# Reading a nanobody interface: mutations against a polyketide cyclase

The starting design is a 125-residue nanobody (VHH) modelled against a helix and the neighbouring loops and strands of its target, a bacterial polyketide cyclase.

Target sequence: MPNVRLEENKQTVLAFYQAAINDKDHDAASKLLDHHYVQHNPRIADGLEGFREFVETLKADFPHLRAEVKRIFAEGDHVIAHVHGVRVPGGPETAIVDIFRLEEGRIAEHWDVMQQVPDEARNQNGMF

Starting design: EVQLVESGGGLVQPGGSLRLSCAASGFTLSYFPMSWVRQAPGKGLEWIGRIDKSGDTDYNPSLKSLVTISRDNSKNTLYLQMNSLRAEDTATYYCAKELSDYFFDPEERYKLAYWGQGTTVTVSS

Residues are numbered sequentially along each chain, not by an antibody scheme. The binder's CDR1 and CDR2 loops meet the target helix at E49, E53, E56, T57 and A60. CDR3 covers target D61 and F62 and extends to R43 and R87.

Every binding outcome here comes from evaluating the interface of a predicted structure, so both structures and outcomes are computed rather than measured. Each step ranks a variant against the baseline, the best design up to that point.

## Step 1: K53V

Q: What happens when K53, in the binder's CDR2, becomes valine?

A: Predicted affinity stays about the same, and the baseline keeps its lysine. K53 forms a salt bridge with target E53, whereas the short, uncharged valine finds no lasting partner. That ion pair seems to add little here, perhaps because water competes for both charges.

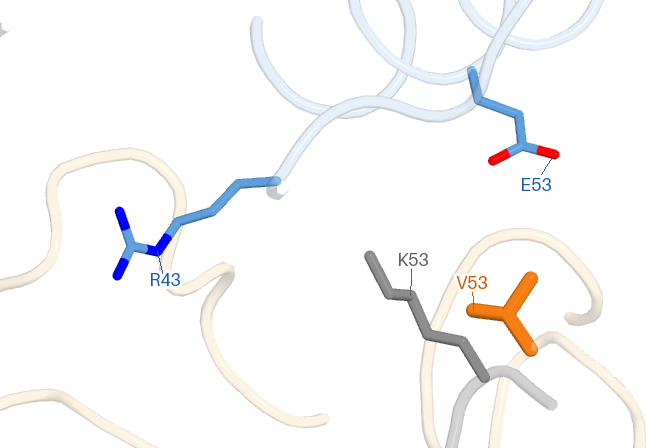
K53V beside target R43 and E53, with the old side chain in gray, the new one in orange and target residues in blue. Each close-up shows one of several predicted models, with close polar atoms joined by dashes; a bond that most other predictions lack is treated as absent in the text.

## Step 2: F32I

Q: How does isoleucine fare in place of F32 in CDR1?

A: The variant is predicted to bind more weakly and is set aside. The phenylalanine ring rests against target T57 and A60. With isoleucine the binder cannot be placed reliably, so a poor fit of the branched side chain against the helix is only a guess.

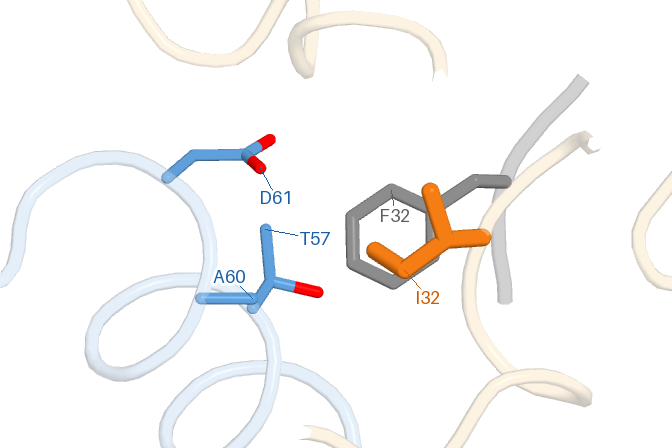
F32I is shown with target T57, A60 and D61.

## Step 3: L99Q

Q: What does a polar glutamine do in place of L99 in CDR3?

A: Predicted binding is essentially unchanged, so leucine stays. It lies against target D61 and F62, which glutamine only grazes. Loosening this contact costs so little that it is probably a minor part of the interface.

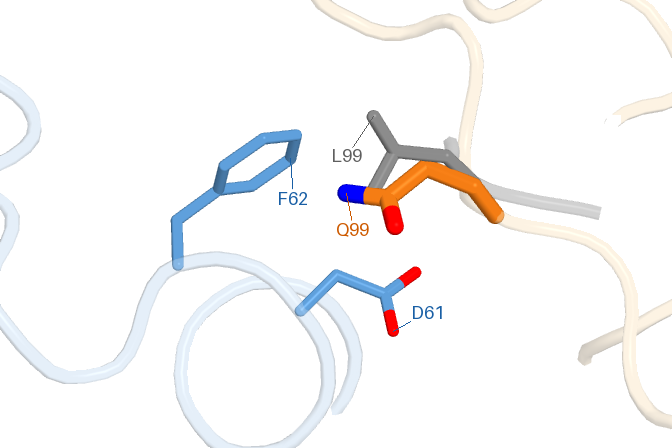
L99Q appears alongside target D61 and F62.

## Step 4: F32H

Q: What if F32 in CDR1 becomes histidine?

A: Predicted affinity rises, and F32H enters the baseline. Histidine still touches target T57 but gives up A60. In CDR3, S100 gains a hydrogen bond to target D61 and leaves F62, while binder Y102 trades target M114 for R43 and T57. A smaller, more polar ring may suit this acidic helix and let CDR3 settle differently.

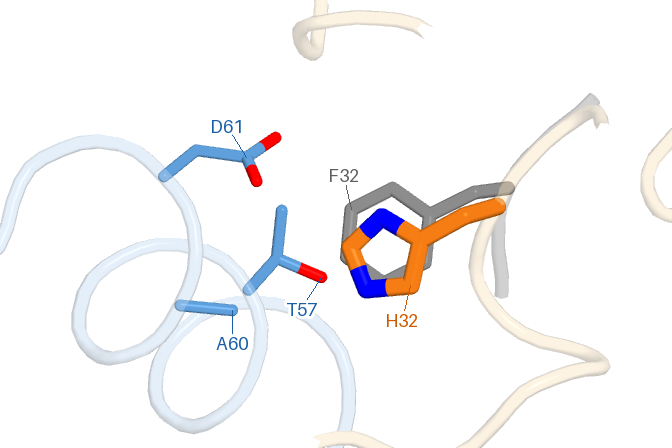
F32H is drawn with target T57, A60 and D61.

## Step 5: H32R

Q: How does the same position respond when histidine becomes arginine?

A: Predicted affinity falls sharply, and H32 remains. Histidine sits against target T57, but the arginine variant has no dependable modelled position. Together with isoleucine, this suggests that the site prefers a compact, flat ring, and that nearby acidic residues are not enough to accommodate a long cation.

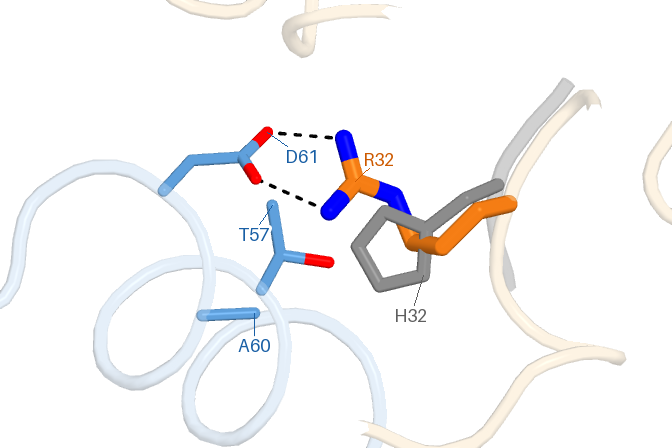
H32R is shown near target T57, A60 and D61.

## Step 6: Y31A and K53T

Q: What follows from pairing Y31A in CDR1 with K53T in CDR2?

A: The pair is expected to hurt badly, and neither mutation is kept. In the baseline, Y31 hydrogen-bonds to target E49 and lies across E53 and E56, while binder K53 pairs with E53. The variant's placement is uncertain. Since K53V is tolerated, losing the tyrosine is the likelier cause, though neither mutation is tested alone.

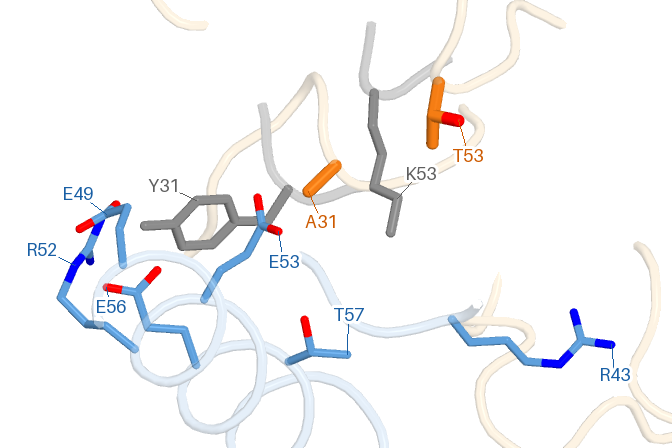
Y31A and K53T appear among target residues including E49, E53 and E56.

## Step 7: F103L and Y114R

Q: What do F103L and Y114R, both in CDR3, do together?

A: This variant is predicted to bind far more weakly, so the baseline stands. Leucine retains the phenylalanine's contacts with target F62, L65 and R87, but loses T94 and a backbone hydrogen bond to Q116. Arginine drops the tyrosine's hydrogen bond to the backbone of target A60. Binder Y102 and E108 also part from target L58 and F62, respectively, suggesting a wider loosening of CDR3.

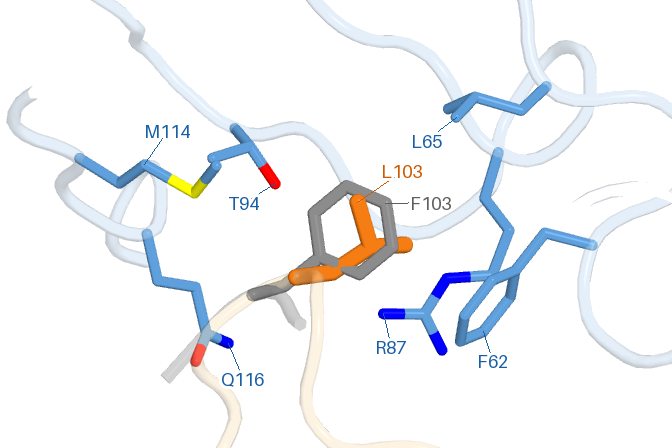
F103L is shown with target residues including F62, L65, R87, T94 and Q116.

## Step 8: G26N and S100P

Q: How does the design respond to G26N in CDR1 plus S100P in CDR3?

A: Predicted affinity decreases steeply, and both are discarded. Binder position 26 only brushes target A60 either way. Proline lies against target T57, D61 and F62 but loses serine's hydrogen bonds to D61. Binder Y102 gains target F62, while Y114 loses its bond to target A60. Proline has neither a backbone NH nor a hydroxyl, a plausible cause, although G26N may contribute.

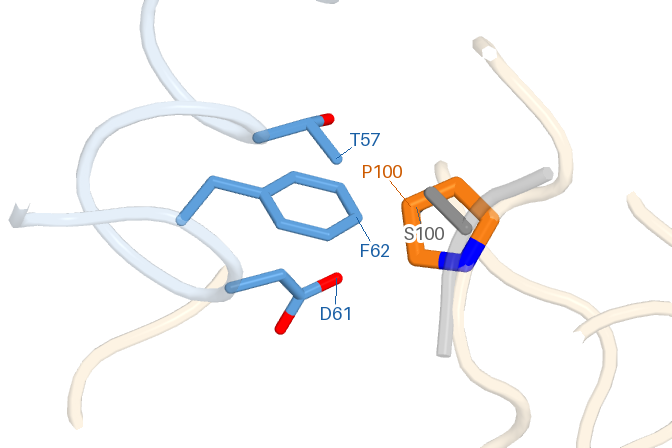
S100P is drawn beside target T57, D61 and F62.

## Step 9: T28I and Y102I

Q: What happens when isoleucine replaces both T28 in CDR1 and Y102 in CDR3?

A: The variant is predicted to bind more tightly and becomes the baseline. I28 only skims target E56, to which threonine hydrogen-bonds. I102 meets target F62 instead of the tyrosine's R43, I44, F54, T57 and L58.

Binder Y114 gains a hydrogen bond to target D61. Meanwhile, binder Y31 loses its bond to E49, S100 loses one to D61, and E108 leaves F62. An aliphatic side chain may suit the nonpolar surface at target F62, but the contacts do not readily explain the gain, and neither mutation can take sole credit.

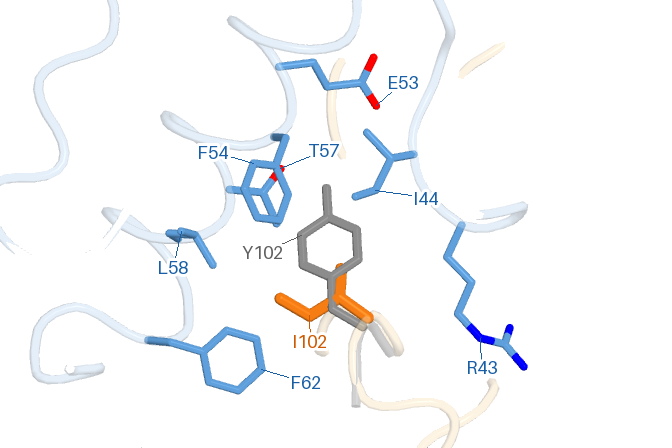
Y102I is shown among target residues including R43, F54, L58 and F62.

## Step 10: Y31L

Q: What is the effect of leucine in place of Y31 in CDR1?

A: It is expected to hurt, so tyrosine stays. Leucine keeps contact with target E53 but not E56. Binder K53 also loses its salt bridge, although D105 picks up target Q116. The broad tyrosine ring probably covers this face of the helix better.

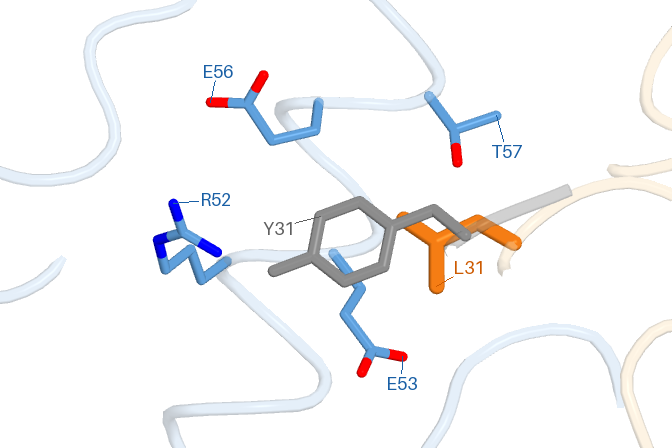
Y31L appears with target R52, E53, E56 and T57.

## Step 11: F103R

Q: What if F103 in CDR3 becomes arginine?

A: Predicted affinity falls, and the mutation is dropped. Arginine still touches target F62 and L65 but loses R87 and T94. New contacts from binder I102 to target T57 and L58 do not compensate. A positive charge is probably unwelcome next to R87 in a partly hydrophobic site.

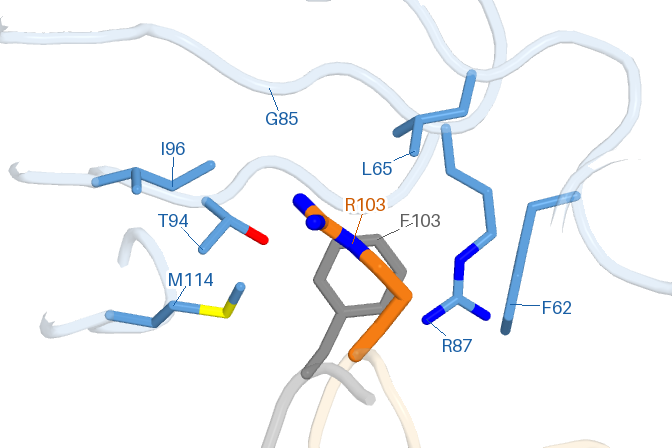
F103R is drawn with target residues including F62, L65, R87 and T94.

## Step 12: Y114R

Q: How does Y114R, at the end of CDR3, fare alone?

A: Weaker binding is predicted, and Y114 is retained. Tyrosine hydrogen-bonds to target D61 in this baseline, whereas arginine merely grazes A60. Binder D105 gains contact with target Q116, but the lost bond appears to matter more. Y114R may therefore explain part of step 7, though that baseline differs.

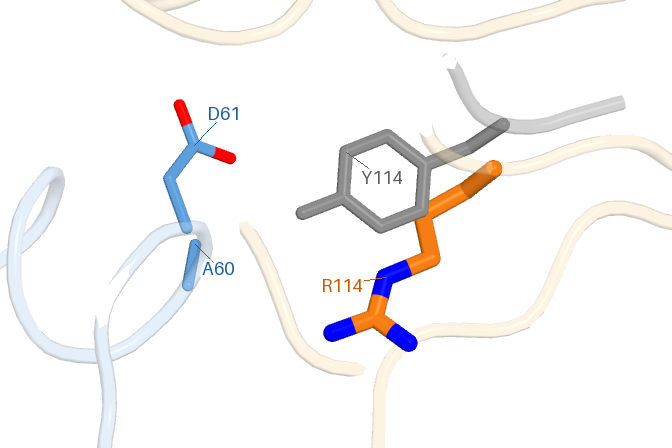
Y114R is shown beside target A60 and D61.

## Step 13: F104G

Q: What happens when F104 in CDR3 becomes glycine?

A: Predicted affinity increases, and F104G is carried forward. Phenylalanine leans on target P42 and R43, while glycine hardly reaches R43. Reduced contact does not itself explain the gain. The ring may fit awkwardly, or glycine's flexible backbone may let neighbouring residues seat better.

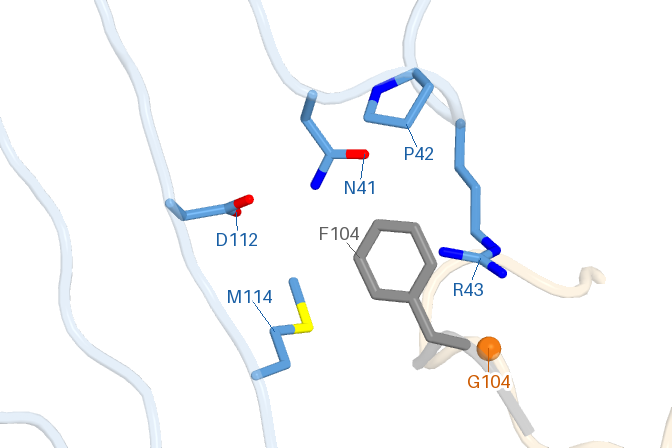
F104G appears with target residues including N41, P42 and R43.

## Step 14: Y31K and I102G

Q: What comes of combining Y31K in CDR1 with I102G in CDR3?

A: Predicted affinity falls a long way, leaving the baseline as it is. There, Y31 again bonds to target E49 while covering E53 and E56, and I102 nestles against target F54, L58 and F62. The variant yields no trustworthy arrangement. Removing both an aromatic ring and a hydrophobic anchor may outweigh any attraction between lysine and the glutamates.

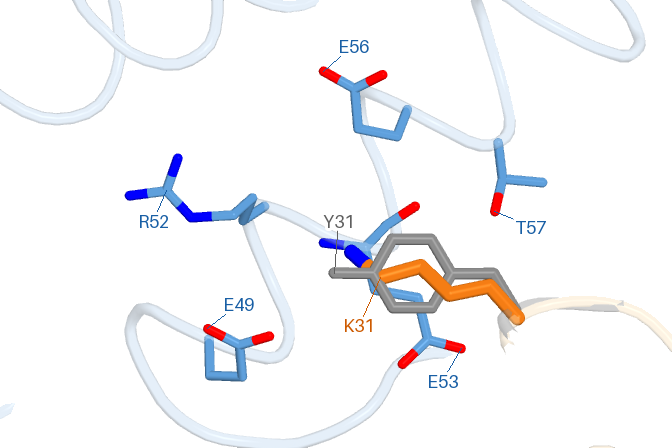
Y31K, with the variant laid onto the earlier design's pose, is shown near target E49, R52, E53, E56 and T57.

## Step 15: Y110G

Q: What happens when Y110 in CDR3 becomes glycine?

A: Predicted affinity holds about level, and the baseline keeps Y110. Neither residue makes a persistent contact with the target, which probably explains why so large a change in size matters so little.

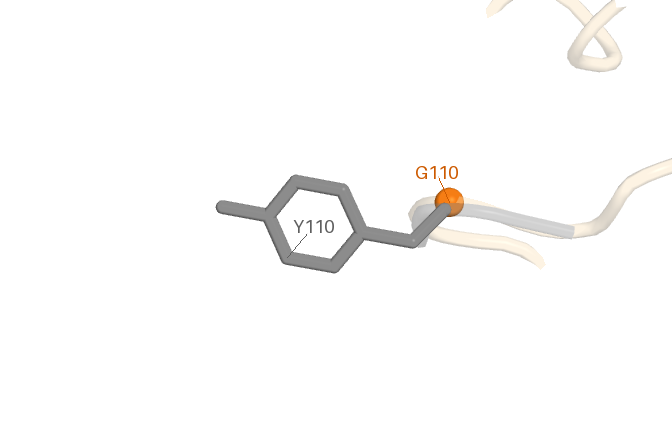
Y110G is shown with no target residue close enough to draw.

## Step 16: D101G

Q: And how does glycine fare in place of D101 in the same loop?

A: The variant is predicted to bind more weakly, so aspartate remains. D101 makes a backbone hydrogen bond with target R43, which fades to a glancing contact with glycine. Aspartate may hold the loop in a suitable shape, and its charge may complement the arginine.

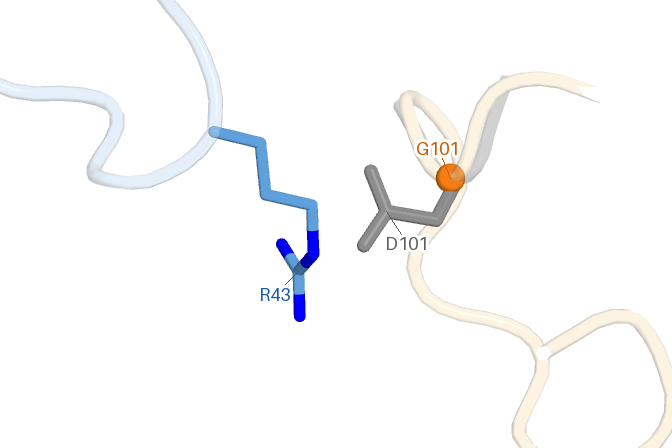
D101G is drawn next to target R43.

## Step 17: Y31F and K53A

Q: What results from Y31F in CDR1 together with K53A in CDR2?

A: The combination is expected to hurt greatly and is not adopted. Lacking the hydroxyl, phenylalanine loses the hydrogen bond to target E49. It also leaves E56, keeping only E53, while alanine gives up the salt bridge to E53. The neutral K53V result points toward the hydroxyl as the larger loss, but the two mutations may compound each other.

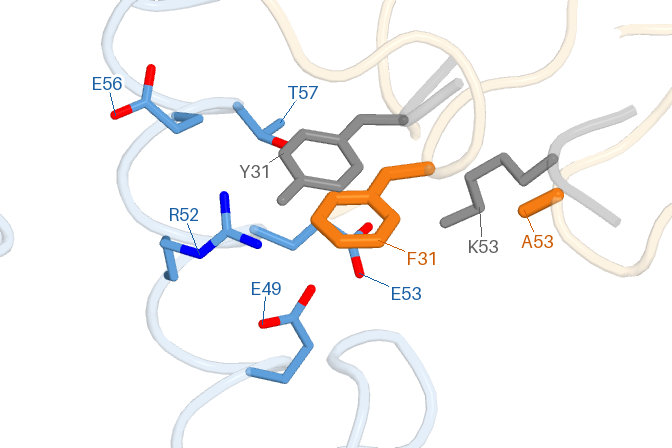
Y31F and K53A appear with target E49, R52, E53, E56 and T57.

## The final design

The best design of the series carries T28I, F32H, Y102I and F104G. It is predicted to bind far more tightly than the start, and its interface is modelled with confidence.

Final design: EVQLVESGGGLVQPGGSLRLSCAASGFILSYHPMSWVRQAPGKGLEWIGRIDKSGDTDYNPSLKSLVTISRDNSKNTLYLQMNSLRAEDTATYYCAKELSDIFGDPEERYKLAYWGQGTTVTVSS

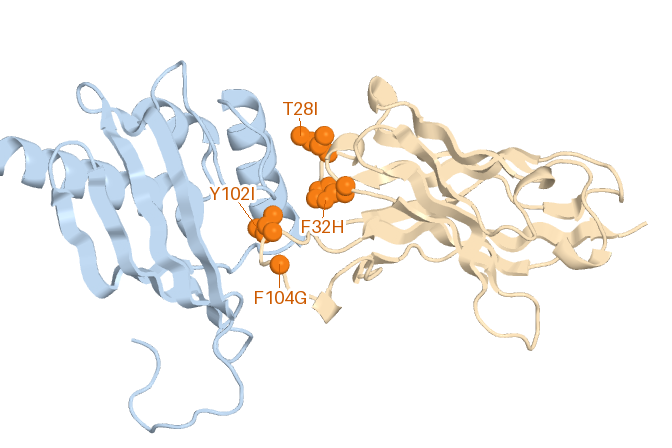
The whole final complex, with the target in pale blue, the binder in pale orange and the side chains that differ from the start as orange spheres.

## What this target wants from a binder

Along the acidic helix, the predictions favor rings with polar groups. Binder Y31 covers target E53 and E56 and bonds to E49, and every variant replacing it ranks lower. At binder position 32, against target T57, histidine is preferred to phenylalanine, isoleucine and arginine.

Around target F62, they favor hydrophobic side chains. Binder F103 fits among target F62, L65, R87 and T94. Binder I102 meets target F54, L58 and F62, although its advantage over tyrosine is seen only together with I28.

Polar contacts border this patch. The predictions support keeping binder S100 and Y114 for hydrogen bonds around target A60 and D61, and D101 for target R43. Salt bridges from binder K97 to target D61 and from binder D105 to target R87 are present but untested. Glycine is favored over phenylalanine at binder position 104, while K53V, L99Q and Y110G each make little difference.

The computed rankings argue against arginine at binder positions 32, 103 and 114 and against glycine at 101. Proline at 100 and glycine at 102 also look risky, though the evidence for each comes only from paired mutations.